# Interface mutations in a minibinder against CsgC

The target was the curli assembly protein CsgC: MKISRLLFALLAAWPFSVASDEVPRAWLDMSQNDGLVQIEVFSNLEKGVGGEYQLDVVKSGPSGKSVNRQSGTVPVSQGEAMGPLSVSRVSLEPEASLSVTLKVTDKNGSVFEDEKSLTGQ

The starting minibinder had the sequence: GEIINVTLKSGKTATFTKDGNTITAKADLGNIEIKSAYFDPKKNEYRLELTFITKQGYEVKDIYTAPPDPKKSLKDWLKEALGEVEPN

Computed backbone of the complex, before any changes:
Amino acid sequence: MKISRLLFALLAAWPFSVASDEVPRAWLDMSQNDGLVQIEVFSNLEKGVGGEYQLDVVKSGPSGKSVNRQSGTVPVSQGEAMGPLSVSRVSLEPEASLSVTLKVTDKNGSVFEDEKSLTGQ
Amino acid sequence: GEIINVTLKSGKTATFTKDGNTITAKADLGNIEIKSAYFDPKKNEYRLELTFITKQGYEVKDIYTAPPDPKKSLKDWLKEALGEVEPN
Repeated sequence: MKISRLLFALLAAWPFSVASDEVPRAWLDMSQNDGLVQIEVFSNLEKGVGGEYQLDVVKSGPSGKSVNRQSGTVPVSQGEAMGPLSVSRVSLEPEASLSVTLKVTDKNGSVFEDEKSLTGQ
Repeated sequence: GEIINVTLKSGKTATFTKDGNTITAKADLGNIEIKSAYFDPKKNEYRLELTFITKQGYEVKDIYTAPPDPKKSLKDWLKEALGEVEPN
């Protein structure tokens, strides 16, 4: 009596989403140098579409937690990436943590997010 | 109350007057406007709300909160928050 292994062939045929070269709808650029983190906000909404963004910046360390909440308008898209919509420069002590969350809501209620975190060097 | 003077790298200034939990601001910060400041005793935190206009003309609302920190004075915190939105 032989057990067929043909069922494993079904495992090779799953759908894959191939990563696109398209620019995301919302993203953060972050860099850290000499205890200073620069945070830039970008958008690429559908042409003719505007919205709003919210940026949450949370620092956590030995002295506790601090929060910065920033918001603004995302201008109506011309069909290309826009930004920076804001530039923030945040001091970050060694070993403190920084968590940054971007939320863009377009006029139709669609939500696009990005999140990044760093540890102070 | 206590008077706190903050000078940014640009030379722009803000003066804060602290009286208990109330913080009153007088400032000439160009594209930055201080909307409110206070200490919230229920949350044990300072709050600063401001708006500013970016170099590209975008209006931004910004809210900072933090508890008192023995290593960082209220003046240092106010200067740090205002400096984060000021261009180089």

All structures and effects on binding were computational predictions, not measurements.

## The helix and the end of strand 6

The first variant, E80F in binder helix 1, was predicted to bind far more weakly than the starting design. E80 had formed a salt bridge with target K59, and with phenylalanine there the binder could not be placed reliably. The charge pair probably helped to anchor the helix.

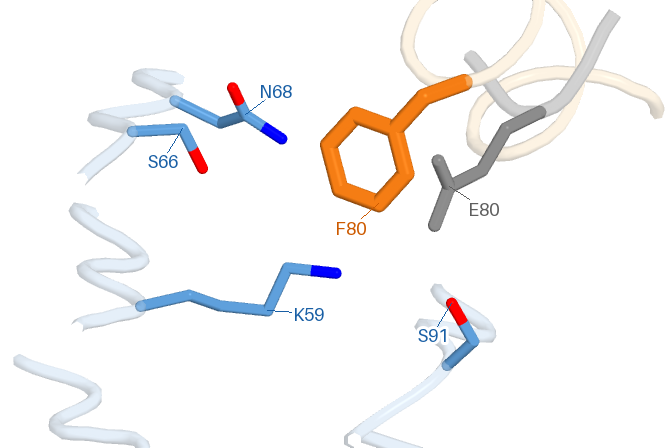
E80F near target K59, S66, N68 and S91, with the old side chain in gray, the new one in orange and target residues in blue. These views use one predicted model apiece and draw its polar contacts as dashes; the text follows the consensus of the predictions, so the two can differ.

E59P/Y64F/E84W also ranked far lower. In binder strand 6, E59 had grazed target S71 to T73 and Y64 had rested on target N68, while E84 in the helix had contacted target R89 and V90. No dependable complex emerged. Proline may have distorted the strand, or tryptophan crowded the helix, but their effects could not be separated.

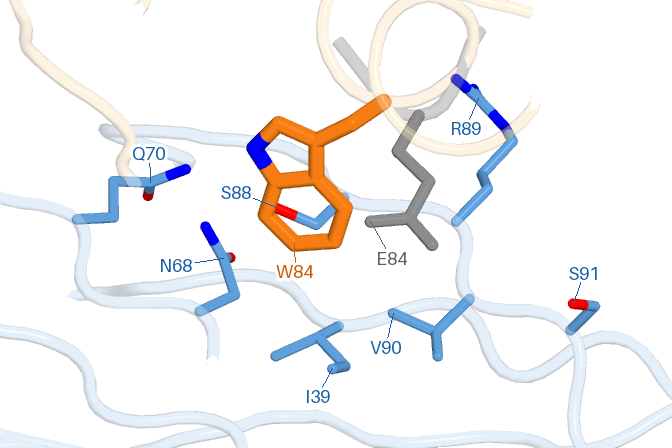
E84W, overlaid on the earlier pose, near target N68, R89 and V90.

P67W, in the loop after strand 6, made the modelled interaction much weaker. Proline had only brushed target K65, so its contacts did not explain why the binding mode became uncertain. Its rigidity may have shaped the loop.

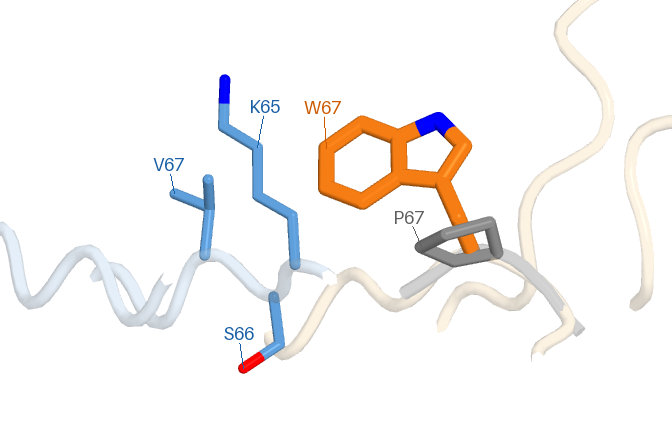
P67W beside target K65, S66 and V67.

In the same loop, D69N was computed to be favorable and gave the new working design. Aspartate had scarcely reached target S63, whereas asparagine hydrogen-bonded to that residue's backbone. An amide can donate a hydrogen bond where a carboxylate cannot, which plausibly accounted for the gain.

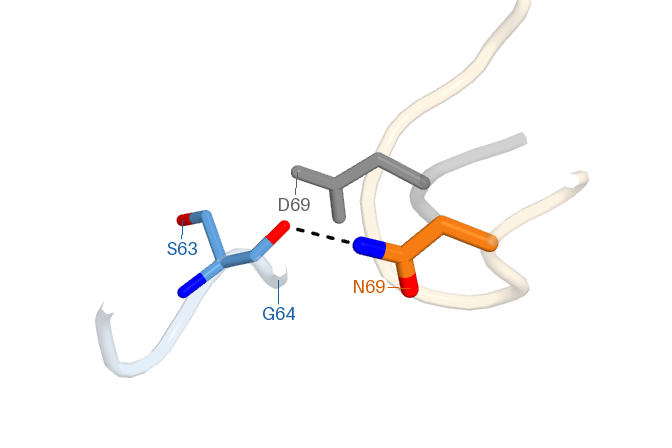
D69N beside target S63 and G64.

## The paired strands and their flanks

V60W ranked far below the working design. Valine in strand 6 had lain against target Q70, and the mutant found no well-defined position on the target. The indole was probably too bulky for the junction of the two proteins' strands.

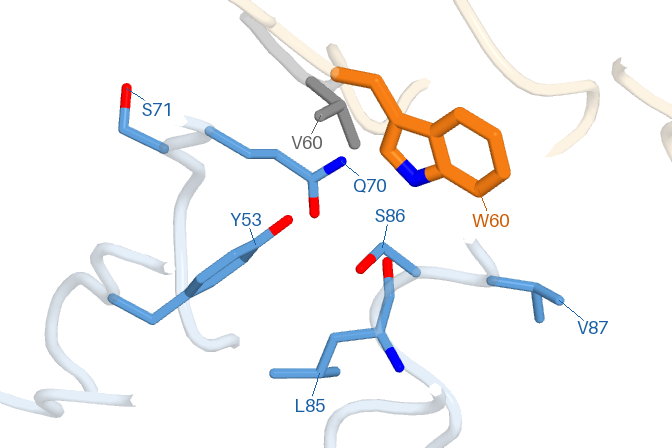
V60W, overlaid on the earlier pose, near target Y53, Q70, L85 and V87.

The modelled interaction weakened with T54S/K61Y/P67E. Binder position 54, in strand 5, lost a marginal contact with target S86 but stayed near target L85. Y61 preserved the main-chain hydrogen bond to target S71, and E67 still skimmed target K65. Such small differences did not identify a cause.

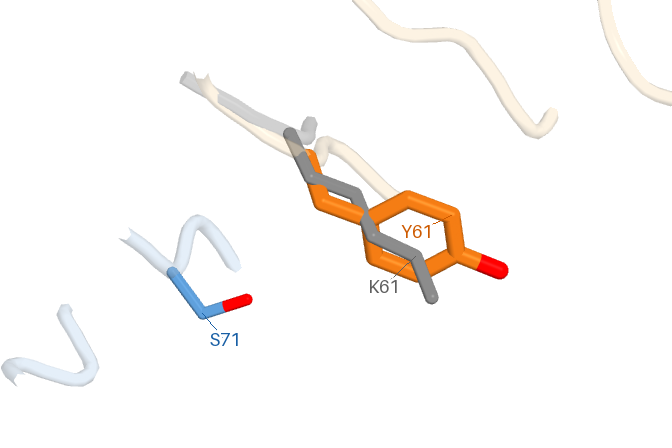
K61Y opposite target S71.

Y58S, in strand 6, was computed to be unfavorable. The tyrosine had covered target P75 and L85, whereas serine made no persistent contact, and binder E84 also lost its packing against target R89. This nonpolar patch appeared to need a larger side chain.

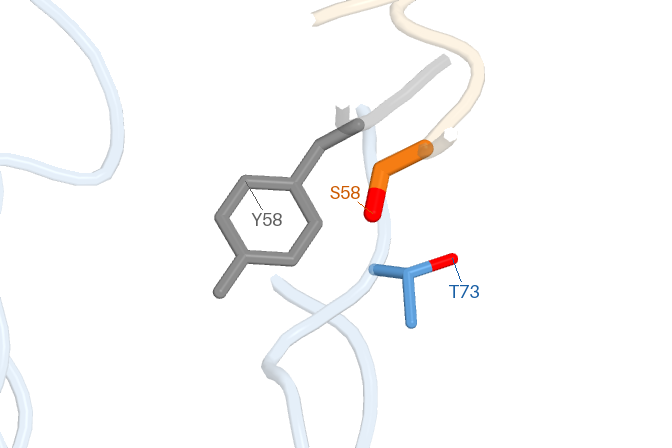
Y58S near target T73, with the earlier binder overlaid on the variant's pose.

Much weaker binding was predicted for K61Y/P67Q/K71Y. The backbone bond from binder position 61 to target S71 persisted, Q67 stayed at the fringe of target K65, and loop residue Y71 brushed target S63 as well as P62. The contacts again offered no explanation, although both variants combining K61Y with the loss of P67 had ranked lower.

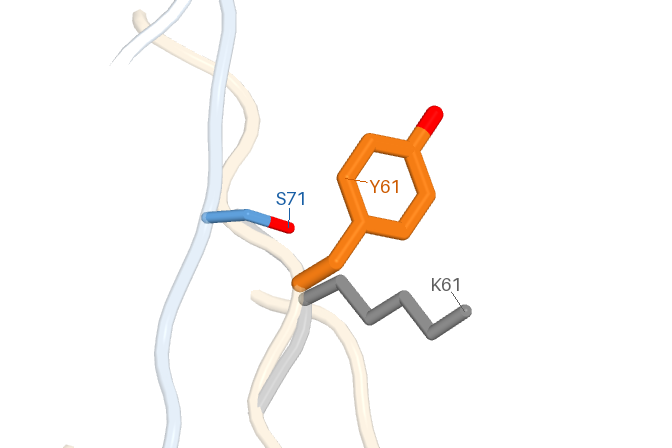
K61Y alongside target S71.

N69E was strongly unfavorable in the prediction. The hydrogen bond to the backbone of target S63 disappeared, glutamate made only glancing contact with target K65, and the binder shifted. Both acidic residues tried here thus ranked below asparagine, consistent with a need for a hydrogen-bond donor.

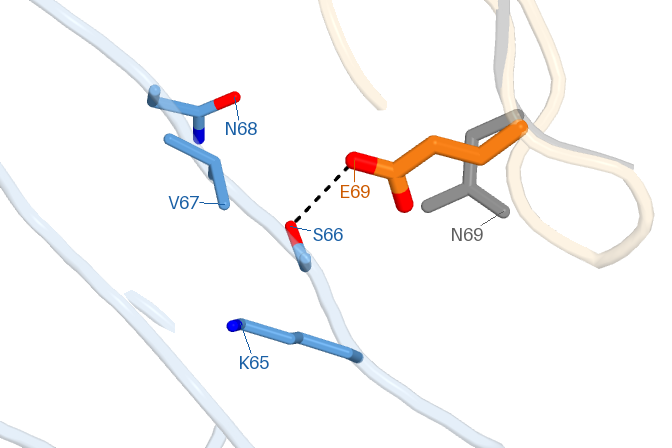
N69E near target K65 to N68, with the earlier binder overlaid on the variant's pose.

T65S left predicted binding essentially unchanged and was not retained. Either residue paired strand 6 with target V67 through the main chain, so the threonine methyl group seemed dispensable.

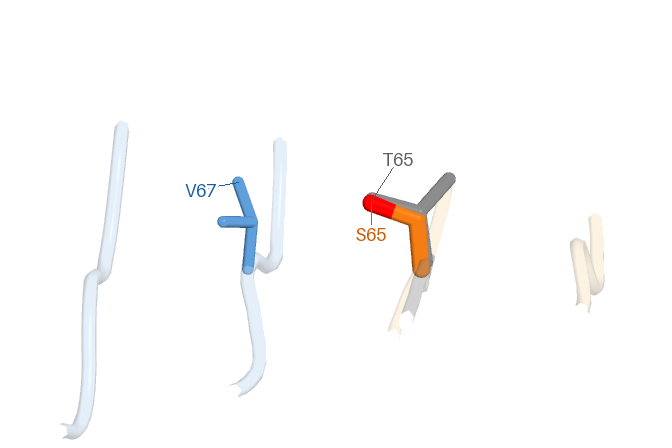
T65S opposite target V67.

## The helix and strands 5 and 6

E84Q strengthened the modelled interaction and joined D69N in the working design. In the D69N background, E84 had formed a salt bridge with target K59 while lying against target R89 and V90. Glutamine kept that packing, gave up the salt bridge and restored a main-chain hydrogen bond to target R89 seen in the starting design. Removing the charge may have let the helix settle toward that target strand.

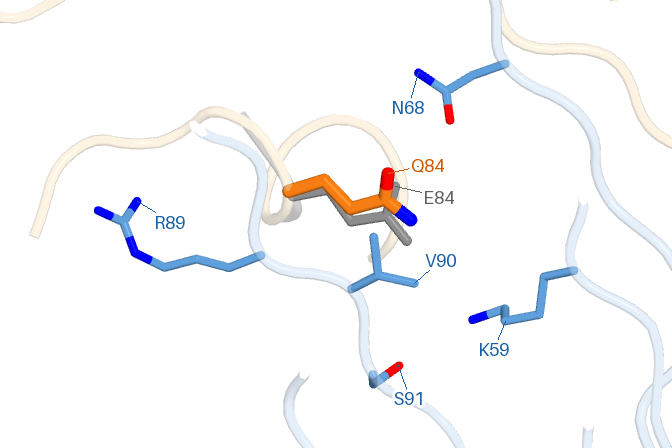
E84Q among target K59, N68, R89 and V90.

F52M/K61L/Y64W ranked much lower. Binder F52, in strand 5, had leaned on target Q70, K61 had paired with target S71, and Y64 had met target N68. The new complex was too uncertain for its contacts to be read, and no single mutation could be blamed.

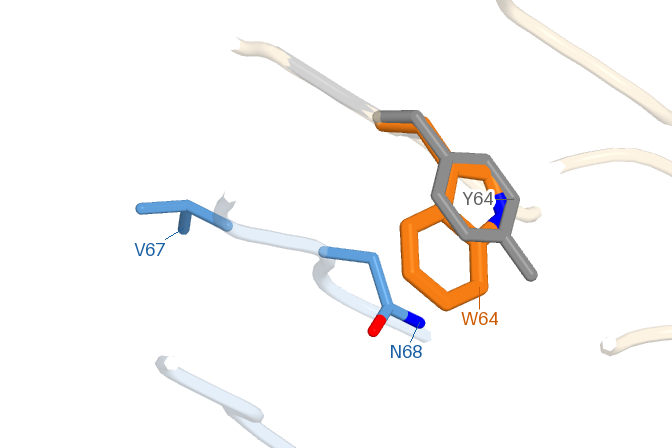
Y64W, overlaid on the earlier pose, beside target V67 and N68.

K61D/Y64L/P87R was likewise predicted to bind far more weakly. D61 and L64 retained their target partners, S71 and N68, and R87 gained a backbone hydrogen bond with target R89. Elsewhere, however, binder F52 lost its packing and D62 its hydrogen bond with target Q70, binder Y58 left target P84, and binder K55 approached the like-charged target R89. These scattered changes may have outweighed the new bond.

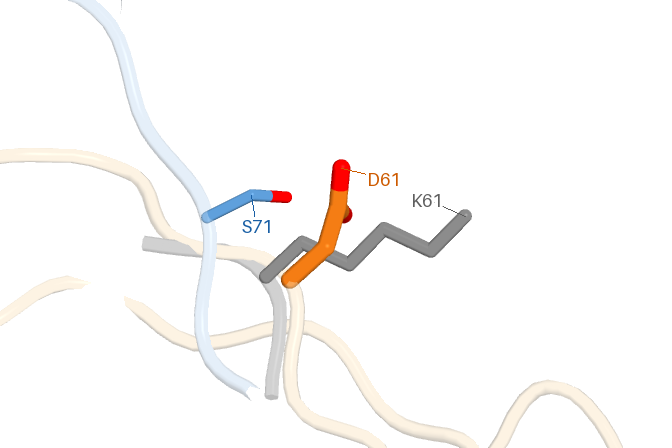
K61D opposite target S71.

D62F/I63V/Y64F ranked about level with the working design and was not carried forward. F62 packed against target N68 and Q70, to which aspartate had hydrogen-bonded. V63 kept the backbone pairing with target R69, and F64 reached target S66 in addition to N68. Binder Q84 gained a hydrogen bond to target N68, while binder F52 parted from target Q70. Gains and losses possibly cancelled.

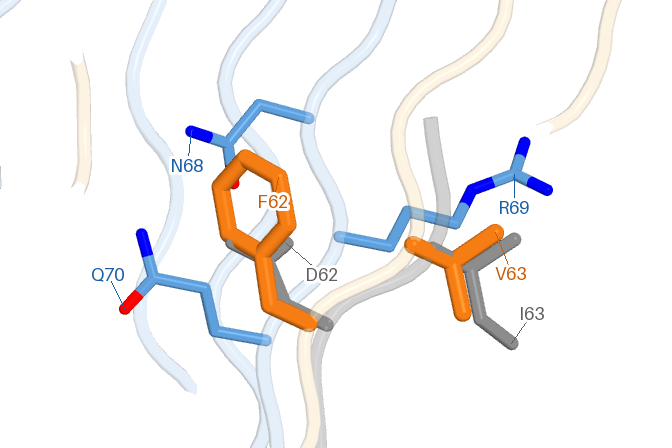
D62F/I63V across from target N68, R69 and Q70.

Y64F alone made no appreciable difference to predicted binding, and the working design stood. The ring still lay on target N68, suggesting that the hydroxyl contributed little. Binder Q84 again bonded to target N68, while binder F52 and Y58 lost their packing against target Q70 and P84, respectively.

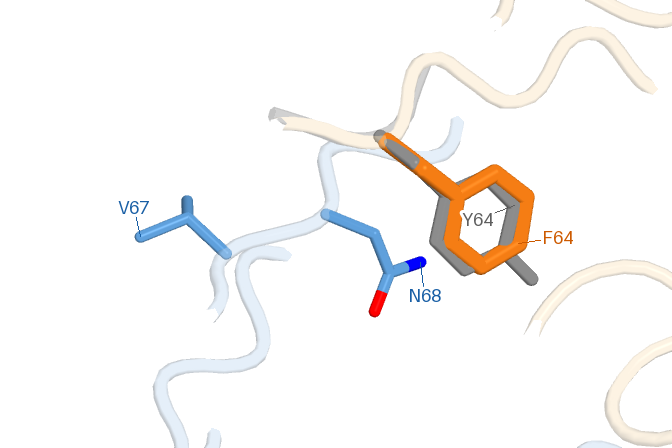
Y64F beside target V67 and N68.

F52R/Y64F/G83E was predicted to bind more tightly and became the working design. Where F52 had rested against target Q70, arginine hydrogen-bonded to the backbone of target V87. F64 remained on target N68, and E83 in the helix, like the glycine before it, only grazed target R89. Since Y64F alone had been neutral, the long arginine donor was a plausible source of the gain, but it was never separated from G83E.

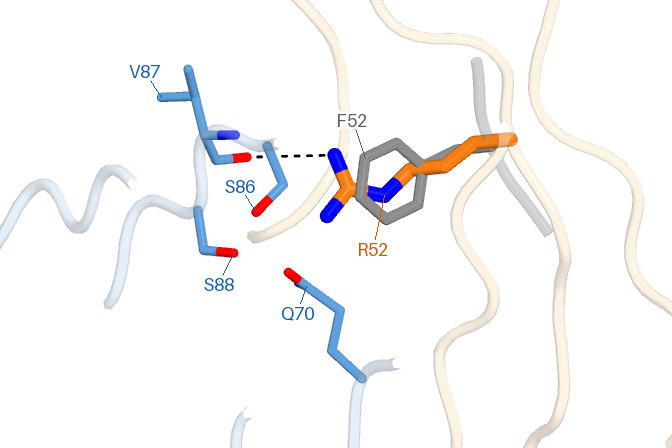
F52R near target Q70, S86, V87 and S88.

## The interface as a whole

The best design carried F52R/Y64F/D69N/G83E/E84Q. It ranked far above the starting design, and its interface was predicted with confidence.

Its sequence was: GEIINVTLKSGKTATFTKDGNTITAKADLGNIEIKSAYFDPKKNEYRLELTRITKQGYEVKDIFTAPPNPKKSLKDWLKEALEQVEPN

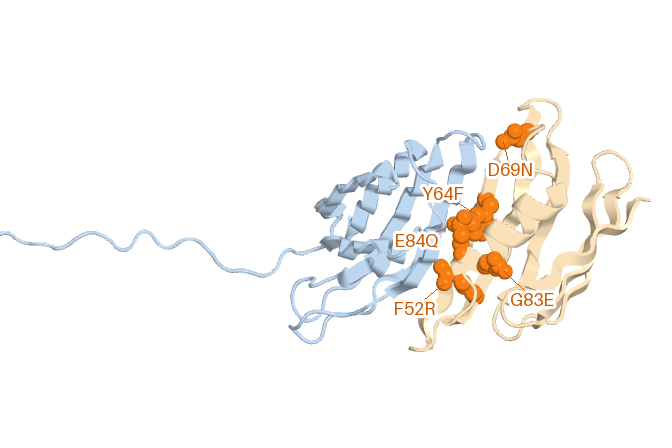
The final complex, with the target in pale blue, the binder in pale orange and side chains that differ from the start as orange spheres.

The predictions favored a binder that paired with a CsgC strand, using backbone hydrogen bonds from binder K61, I63 and T65 to target S71, R69 and V67. Along that strand, they favored an aromatic ring at binder position 58 over target P75, P84 and L85, a compact valine at 60, and tyrosine or phenylalanine at 64. Binder positions 62, 63 and 65 appeared more tolerant.

Around this core, the preferred binder residues were a neutral amide at 69 for the backbone of target S63, an acid at 80 for target K59, glutamine at 84 against target R89 and V90, and possibly arginine at 52. The predictions argued against tryptophan at 60 or 67, serine at 58, an acid at 69 and phenylalanine at 80. Every variant that replaced K61 or P67 ranked lower, so keeping both was the cautious choice, although K61 was never mutated alone.